Interviewer: The starting design is a 63-residue minibinder against an annexin from flowering plants.

The target: MLHGAIRKKEFGHEEIVRILSTRSKSQLIATFSRYKDEHGCSITKHLKEDSANKYQTALRATIRCITDPQKYYEKVIRHALAKSGTDEDALTRVIVTRAEKDLREIKELYFKRNSVTLDQAVAKETSGHYQALLLTLLMKLMNE

The binder: MSPEERIRRIEEALERMGPLDRRLVRFMLDNVQPYLDDEDDPEAARALVAILEIAEEAARRAQ

The predicted pose of the binder on its target:
């Protein structure tokens, strides 16, 4: 159904609109993951090919934001560390909640965007037992 | 036009469209909005323009 509409390049297709507008974010993430597993590439690659259509443009960006949230989390961390006095609630929230999920990707993006490692930035802006906790969570991502 | 003004117009259009279109436009806006200030990747900003066009078209259809 979703794959068939994409193959026909019917990006305003009623079935696509219905699926995207009636399913939860969790259901959509699972759907996109199954799409990638079944077809060998992400749904956004198929949407990229002909981006003159406003539905294709909006859908591609929306799906990427749902499936690749690393840019948002990197922004939250960067802003938290840039504040005088450091926004510890935001920093903790991202590092702790993403440690078992995609913190590795967030760390890589942080280095790409800021030219210092997230570990170095955390070490610079935090201290004591709090710093030790955060660095421990970050260090378990060293490509074990 | 500024991203803030585009969002305001989308929000206004949301009040005038049918329930299925409203859910789709709201879904797209909510997931794109956090990324609008990413200067290294303007995809979200381009998406916001497209979302506004979709929203205003949907609102016109509901008249």
């Amino acid at each position: 159904m979703l794959h068939g509409a994409i193959r026909k390049k019917e990006f305003g297709h009623e079935e696509i609109v219905r699926i995207l507008s009636t399913r939860s974010k969790s259901q959509l993430i699972a759907t996109f993951s199954r799409y990638k597993d079944e077809h060998g590439c992400s749904i956004t690659k198929h949407l990229k090919e002909d981006s003159a259509n406003k539905y294709q443009t909006a859908l591609r960006a929306t799906i990427r934001c749902i499936t690749d949230p690393q840019k948002y989390y990197e922004k939250v961390i960067r802003h938290a560390l840039a504040k005088s006095g450091t926004d510890e609630d935001a920093l903790t929230r991202v590092i702790v909640t993403r440690a078992e999920k995609d913190l590795r990707e967030i760390k890589e993006l942080y280095f790409k965007r800021n030219s210092v490692t997230l570990d170095q930035a955390v070490a610079k802006e935090t201290s004591g037992h709090y710093q030790a906790l955060l660095l421990t969570l970050l260090m378990k991502l060293m490509n074990e | 036009m500024s991203p803030e003004e585009r969002i305001r117009r989308i929000e206004e259009a949301l009040e005038r469209m049918g329930p299925l279109d409203r859910r789709l436009v709201r879904f797209m806006l909510d997931n794109v909005q956090p990324y609008l200030d990413d200067e290294d990747d303007p995809e979200a900003a381009r998406a916001l323009v497209a979302i506004l066009e979709i929203a205003e078209e949907a609102a016109r259809r509901a008249q």

How does it sit?

Designer: Binder residues R23, L24, F27, M28 and N31, on helix 2, lie across target V17, S21, L28, T62 and I66. The short helix 3 meets target C65 and Y72, while acidic residues from there through helix 4 pair with target lysines and arginines. Every structure and effect on binding here is a computed prediction, with nothing measured.

Interviewer: Each round mutates the template, the best binder so far. First is E43->R, in helix 4, where the glutamate forms salt bridges with target R60 and R64. True or false: this outperforms the template.

Designer: False, it is predicted to underperform. No reliable pose emerges, but a positive charge facing those arginines would probably be repelled.

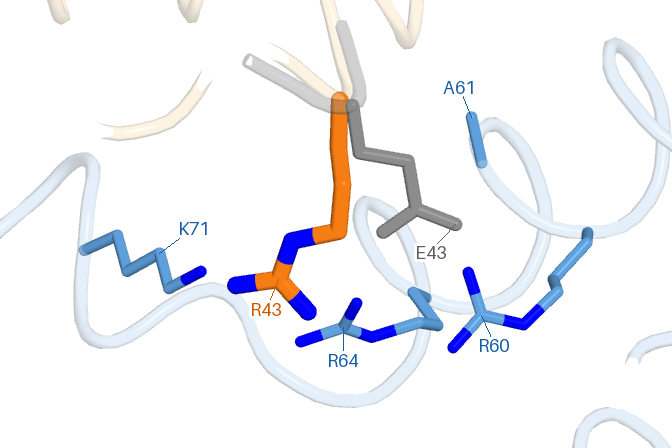
E43->R laid onto the earlier pose, with the old side chain gray, the new one orange, and target R60, A61 and R64 blue. These views use one predicted model apiece and draw its polar contacts as dashes; only those that persist from model to model count as bonds in the text.

Interviewer: Next are D38->E and D41->Y, loop aspartates that pair with target R113 and K71, respectively. I need a binder at least as good as the template. Does this qualify?

Designer: Yes, a predicted match, though a tie leaves the template in place. The pose shifts: E38 hydrogen-bonds to target Y73, and Y41 lies against target C65, D68 and P69. Losing salt bridges may cancel those gains.

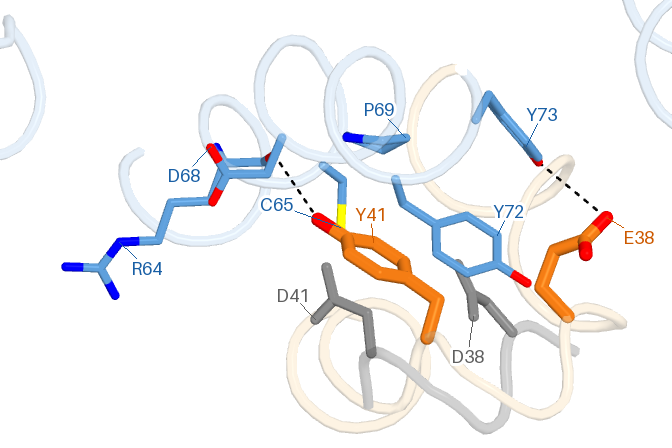
D38->E and D41->Y near target R64, C65, P69 and Y73, with the old binder laid onto the new pose.

Interviewer: In helix 2, R23 hydrogen-bonds to the backbone of target S21, and N31 touches target I66. Would you expect R23->T with N31->W to loosen the hold?

Designer: Yes, the predicted hold loosens, and the binder's placement becomes uncertain. Threonine may be too short or tryptophan too bulky; I can't separate them.

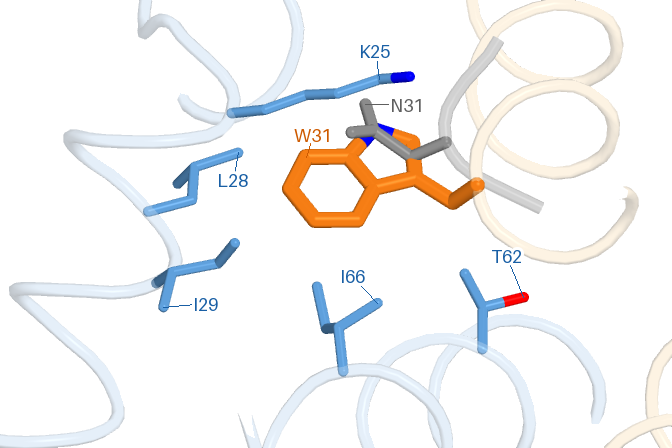
N31->W among target K25, L28, T62 and I66.

Interviewer: L24, also in helix 2, rests on target V17, and D41 pairs with target K71. Would L24->W with D41->E make the binder better?

Designer: Probably not; the prediction looks unchanged. W24 adds target L20 and L59, and E41 pairs with target R64 as well as K71. The contacts don't explain why this brings no gain.

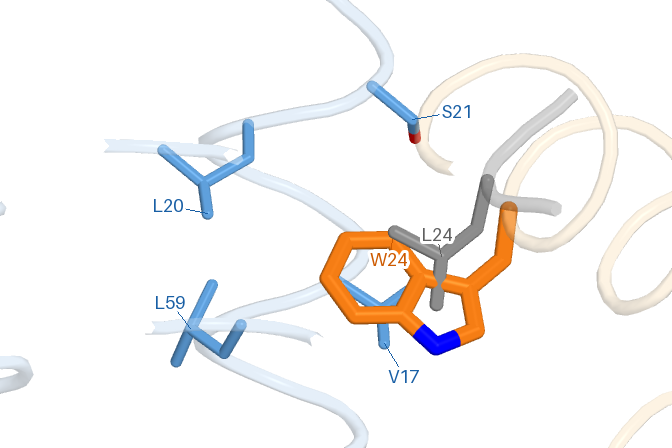
L24->W beside target V17, L20 and L59.

Interviewer: Does E43->F, replacing the partner of target R60 and R64 with a neutral ring, weaken the interaction?

Designer: Yes, in the prediction, and there is no trustworthy pose. Since neutral and positive replacements both suffer, the negative charge itself seems to matter.

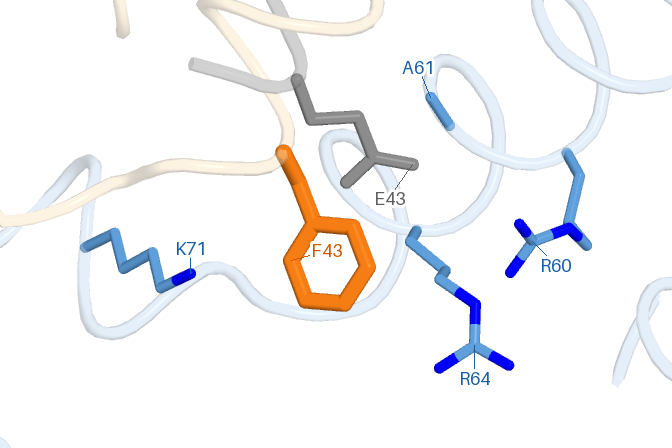
E43->F near target R60, A61 and R64.

Interviewer: D37 in helix 3 pairs with target K75, while R46 in helix 4 grazes target T57. Up, down, or flat: binding after D37->G and R46->M?

Designer: Flat, as computed. Neither new residue keeps a consistent contact, and binder D38 loses target R113. Those salt bridges appear dispensable here.

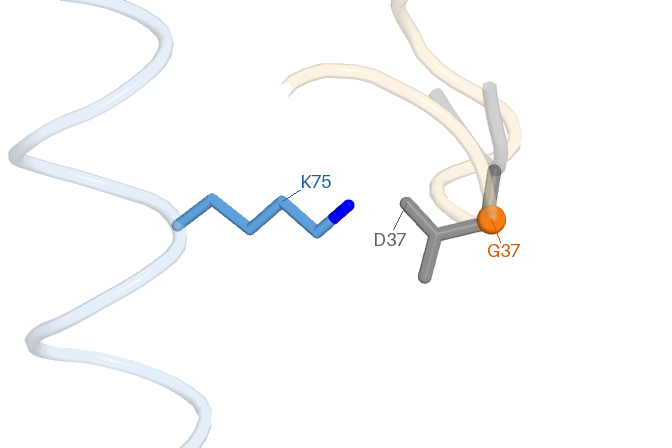
D37->G beside target K75.

Interviewer: Y35 in helix 3 hydrogen-bonds to the backbone of target C65, and A50 in helix 4 touches target K54 and T57. True or false: Y35->W with A50->Q beats the template.

Designer: False, it is expected to do worse, and its position is unresolved. Both side chains grow, so either could crowd the interface.

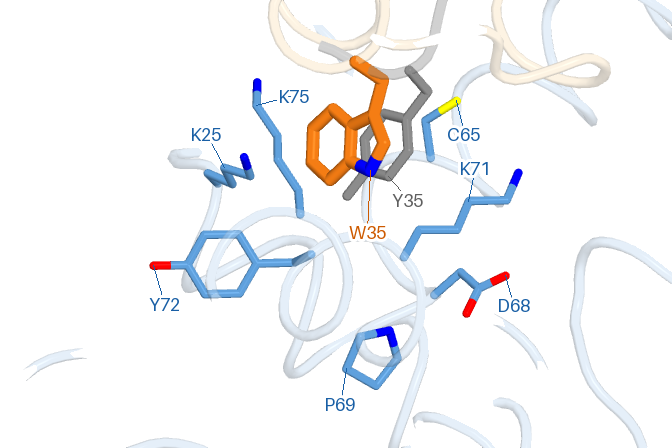
Y35->W among target C65, K71 and Y72.

Interviewer: Now M17->A, in a loop with no lasting target contact, and L24->F, where leucine touches target V17. Does this pair clear the template's bar?

Designer: Yes, and it is predicted to surpass it, so both mutations enter the template. F24 reaches target V17, Y55 and L59, and binder E57 gains a hydrogen bond to target Y55. Phenylalanine may fit this hydrophobic patch better than leucine or tryptophan, though M17->A could contribute.

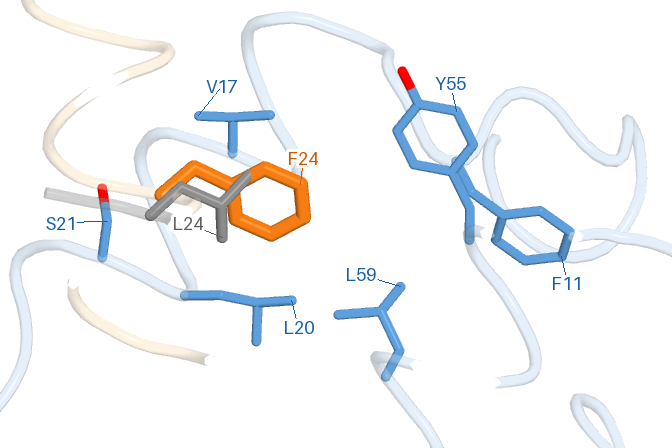
L24->F among target V17, Y55 and L59.

Interviewer: Y35->F removes the hydroxyl bonded to the backbone of target C65. Would that loosen the hold?

Designer: No, the modelled hold is unchanged, and the template keeps Y35. F35 still lies against target C65 and Y72, suggesting that the ring does the work.

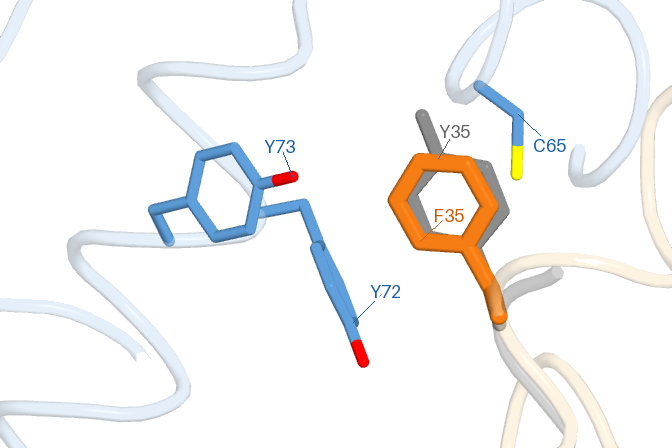
Y35->F near target C65, Y72 and Y73, with the old binder laid onto the new pose.

Interviewer: Binder L20, in helix 2, touches target E14 and V17, and Y35 meets target C65 and Y72. Would L20->E with Y35->W improve things?

Designer: Probably not; it computes about the same. E20 sits near the like charge of target E14, and W35 contacts target R64 and C65. Tryptophan is tolerated here, which casts suspicion on A50->Q earlier, although the template differs.

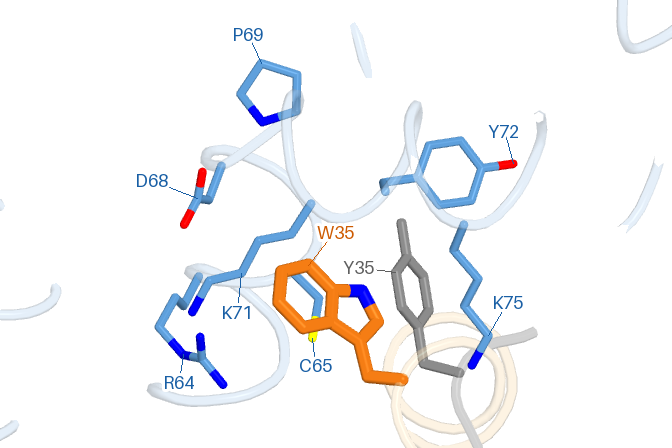
Y35->W near target R64, C65 and Y72.

Interviewer: L36 in helix 3 has no regular target partner, and A50 touches target K54 and T57. Does L36->M with A50->P weaken the interaction?

Designer: No, the predicted interaction is essentially unaffected, so the template stays. M36 remains unengaged and P50 adds target A58. Proline usually strains a helix, and the contacts don't explain this tolerance.

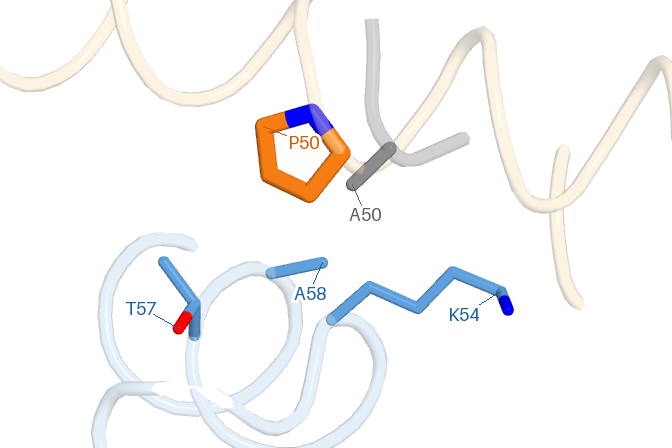
A50->P beside target K54, T57 and A58.

Interviewer: In this template, loop residue D38 only brushes target K75, and E39 has no stable contact. Up, down, or flat after D38->Y and E39->P?

Designer: Up, by prediction, and both are carried forward. Y38 settles against target V76, A90, R93 and V94, hydrogen-bonding to the backbone of V94. Covering that largely nonpolar patch probably helps. P39 stays off the target but may stiffen the loop, so neither gets sole credit.

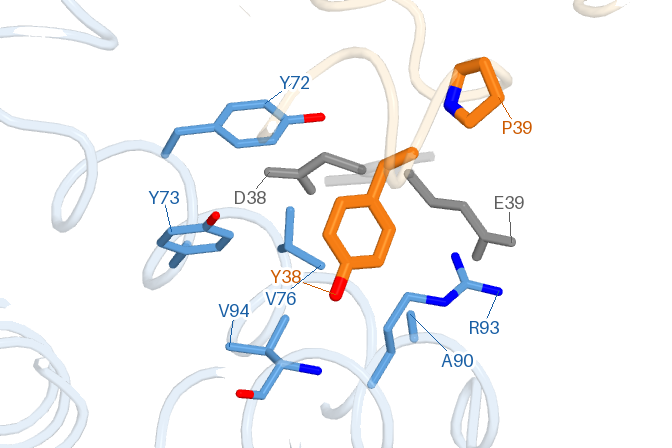
D38->Y and E39->P near target V76, A90, R93 and V94, with the old binder laid onto the new pose.

Interviewer: P34 in helix 3 nestles against target C65, Y72 and Y73. True or false: P34->Y outperforms the template.

Designer: False, it is predicted to underperform. Y34 adds target P69, but binder Y38 loses its hydrogen bond to target V94. Tyrosine here may unsettle the nearby loop.

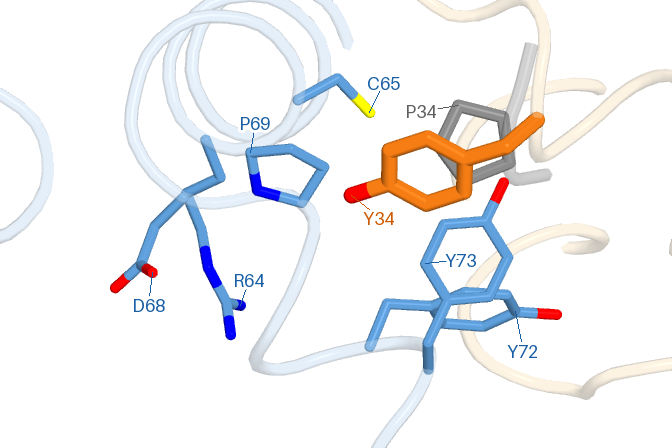
P34->Y among target C65, P69, Y72 and Y73.

Interviewer: Loop residue D41 now hydrogen-bonds to target Y72 and pairs with target K75. Is D41->F at least as good as the template?

Designer: No, it falls far short in the prediction. F41 touches target C65 and Y72, while binder P34 loses both. The ring gives up the polar bonds and may displace its neighbors. Tyrosine is tolerated here in an earlier round, but with a different loop and a shifted pose.

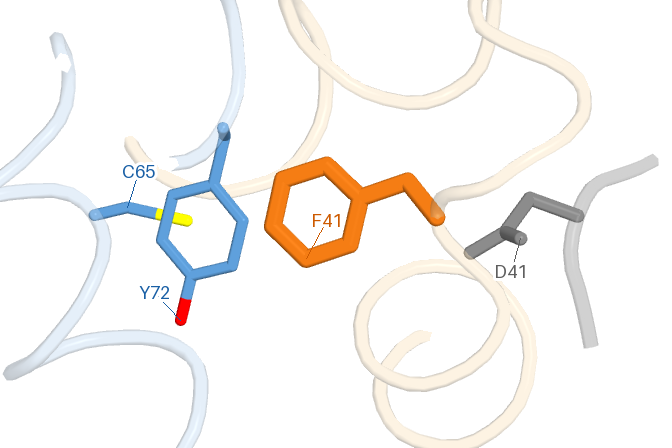
D41->F beside target C65 and Y72, with the old binder laid onto the new pose.

Interviewer: Would you expect N31->L, at the helix 2 contact with target I66, to loosen the hold?

Designer: Yes, the modelled hold loosens greatly. L31 touches target K25, L28, T62 and I66, but the pose shifts, and binder F27 and P34 lose contacts. Accommodating leucine seems to cost the wider fit.

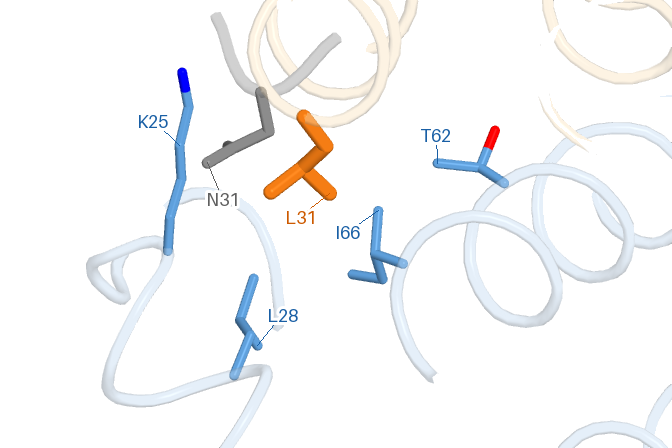
N31->L among target K25, L28, T62 and I66.

Interviewer: P34 meets target C65, Y72 and Y73, and Y38 covers the patch around target A90. Would P34->W with Y38->I make a better binder?

Designer: Probably not; the prediction is level. W34 contacts target C65, Y72 and V76, and I38 moves to target K75, V76 and H79. Binder D37 picks up target V76 and A90, so rearrangement may offset the losses.

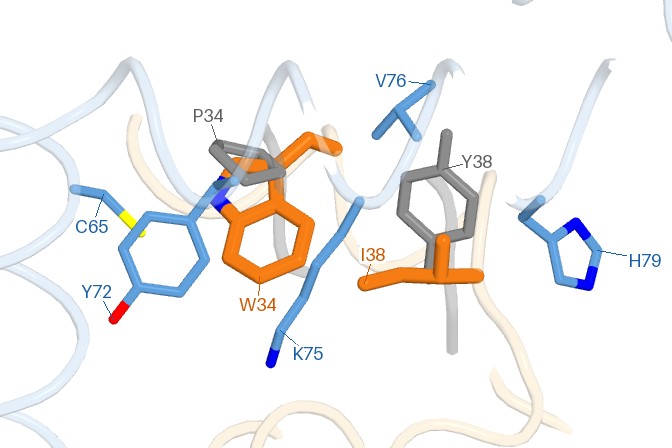
P34->W and Y38->I near target C65, Y72, V76 and H79, with the old binder laid onto the new pose.

Interviewer: F24->L and Y38->D restore starting residues, removing the rings against target Y55 and A90, respectively. Does that weaken the interaction?

Designer: Yes, it is predicted to weaken. L24 retains only target V17, and D38 pairs with target R113 again. Binder A17 and P39 remain, so at least one of the rings appears to matter.

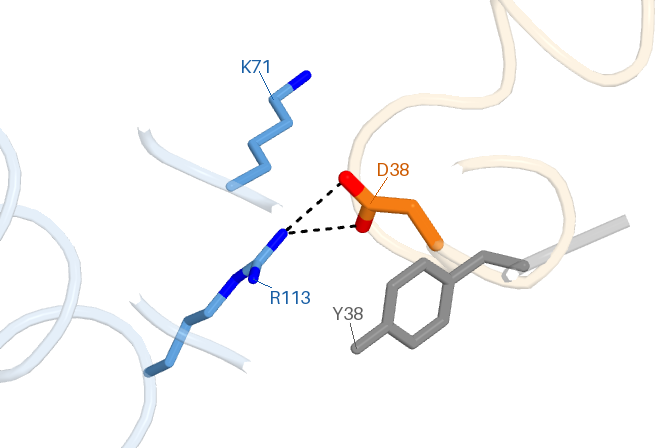
Y38->D near target K71 and R113, with the old binder laid onto the new pose.

Interviewer: F27 in helix 2 spans target L20, S21, L28, T62 and I66. Up, down, or flat after F27->A?

Designer: Up, as computed, and it joins the template. A27 keeps only target L20 and S21, so contacts alone don't explain the gain. Perhaps a smaller side chain lets the helix seat more comfortably.

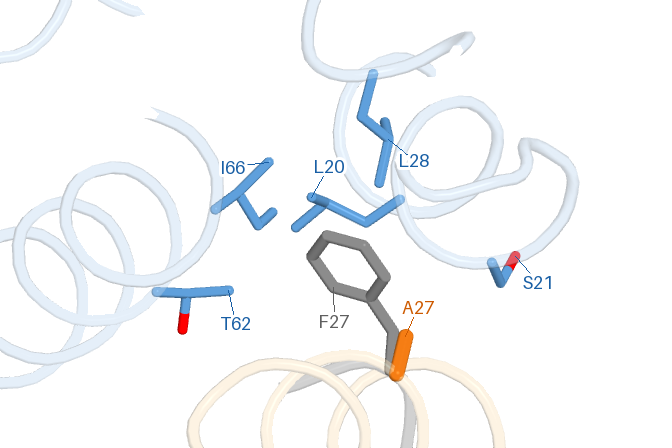
F27->A among target L20, S21, L28, T62 and I66.

Interviewer: R23 touches target S21, and Y35 now rests on target A61, C65 and Y72. True or false: R23->K with Y35->F beats the template.

Designer: True, by prediction, and both are kept. Each retains those partners, while binder D37 gains a hydrogen bond to target Y73 and a salt bridge with target R98, perhaps outweighing binder Y38's loss of target V94. Y35->F alone ties on an earlier template, so the gain may need K23 or the changed surroundings.

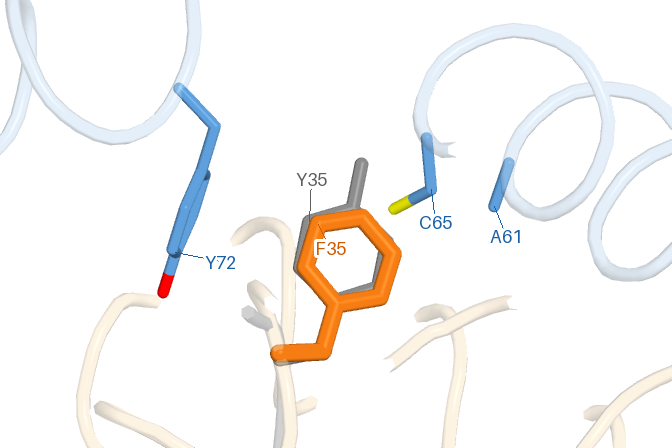
Y35->F beside target A61, C65 and Y72.

Interviewer: Which design is best overall?

Designer: That one, carrying M17->A, R23->K, L24->F, F27->A, Y35->F, D38->Y and E39->P. It is predicted to bind far better than the start, with a confidently modelled interface.

Its sequence: MSPEERIRRIEEALERAGPLDRKFVRAMLDNVQPFLDYPDDPEAARALVAILEIAEEAARRAQ

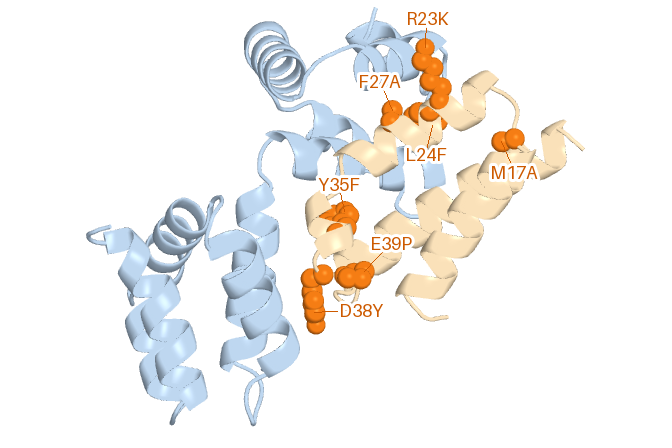
The final complex, with the target pale blue, the binder pale orange, and side chains that differ from the start as orange spheres.

Interviewer: What does this target want from a binder?

Designer: The predictions favor rings at particular binder positions: phenylalanine at 24 against target V17 and Y55, tyrosine at 38 against target V76, A90 and R93, and an aromatic at 35, with no hydroxyl needed, against target C65 and Y72. Between them they favor compact residues: alanine at 27, asparagine at 31 and proline at 34. They also favor acids at 41 and 43, facing the target's basic residues, where both end up paired with target K75.

They argue against removing the charge at 43, and against leucine at 31, tyrosine at 34, or phenylalanine at 41 once the loop carries Y38 and P39. A side chain that touches more of this target can still lower predicted binding, apparently by disturbing how its neighbors fit.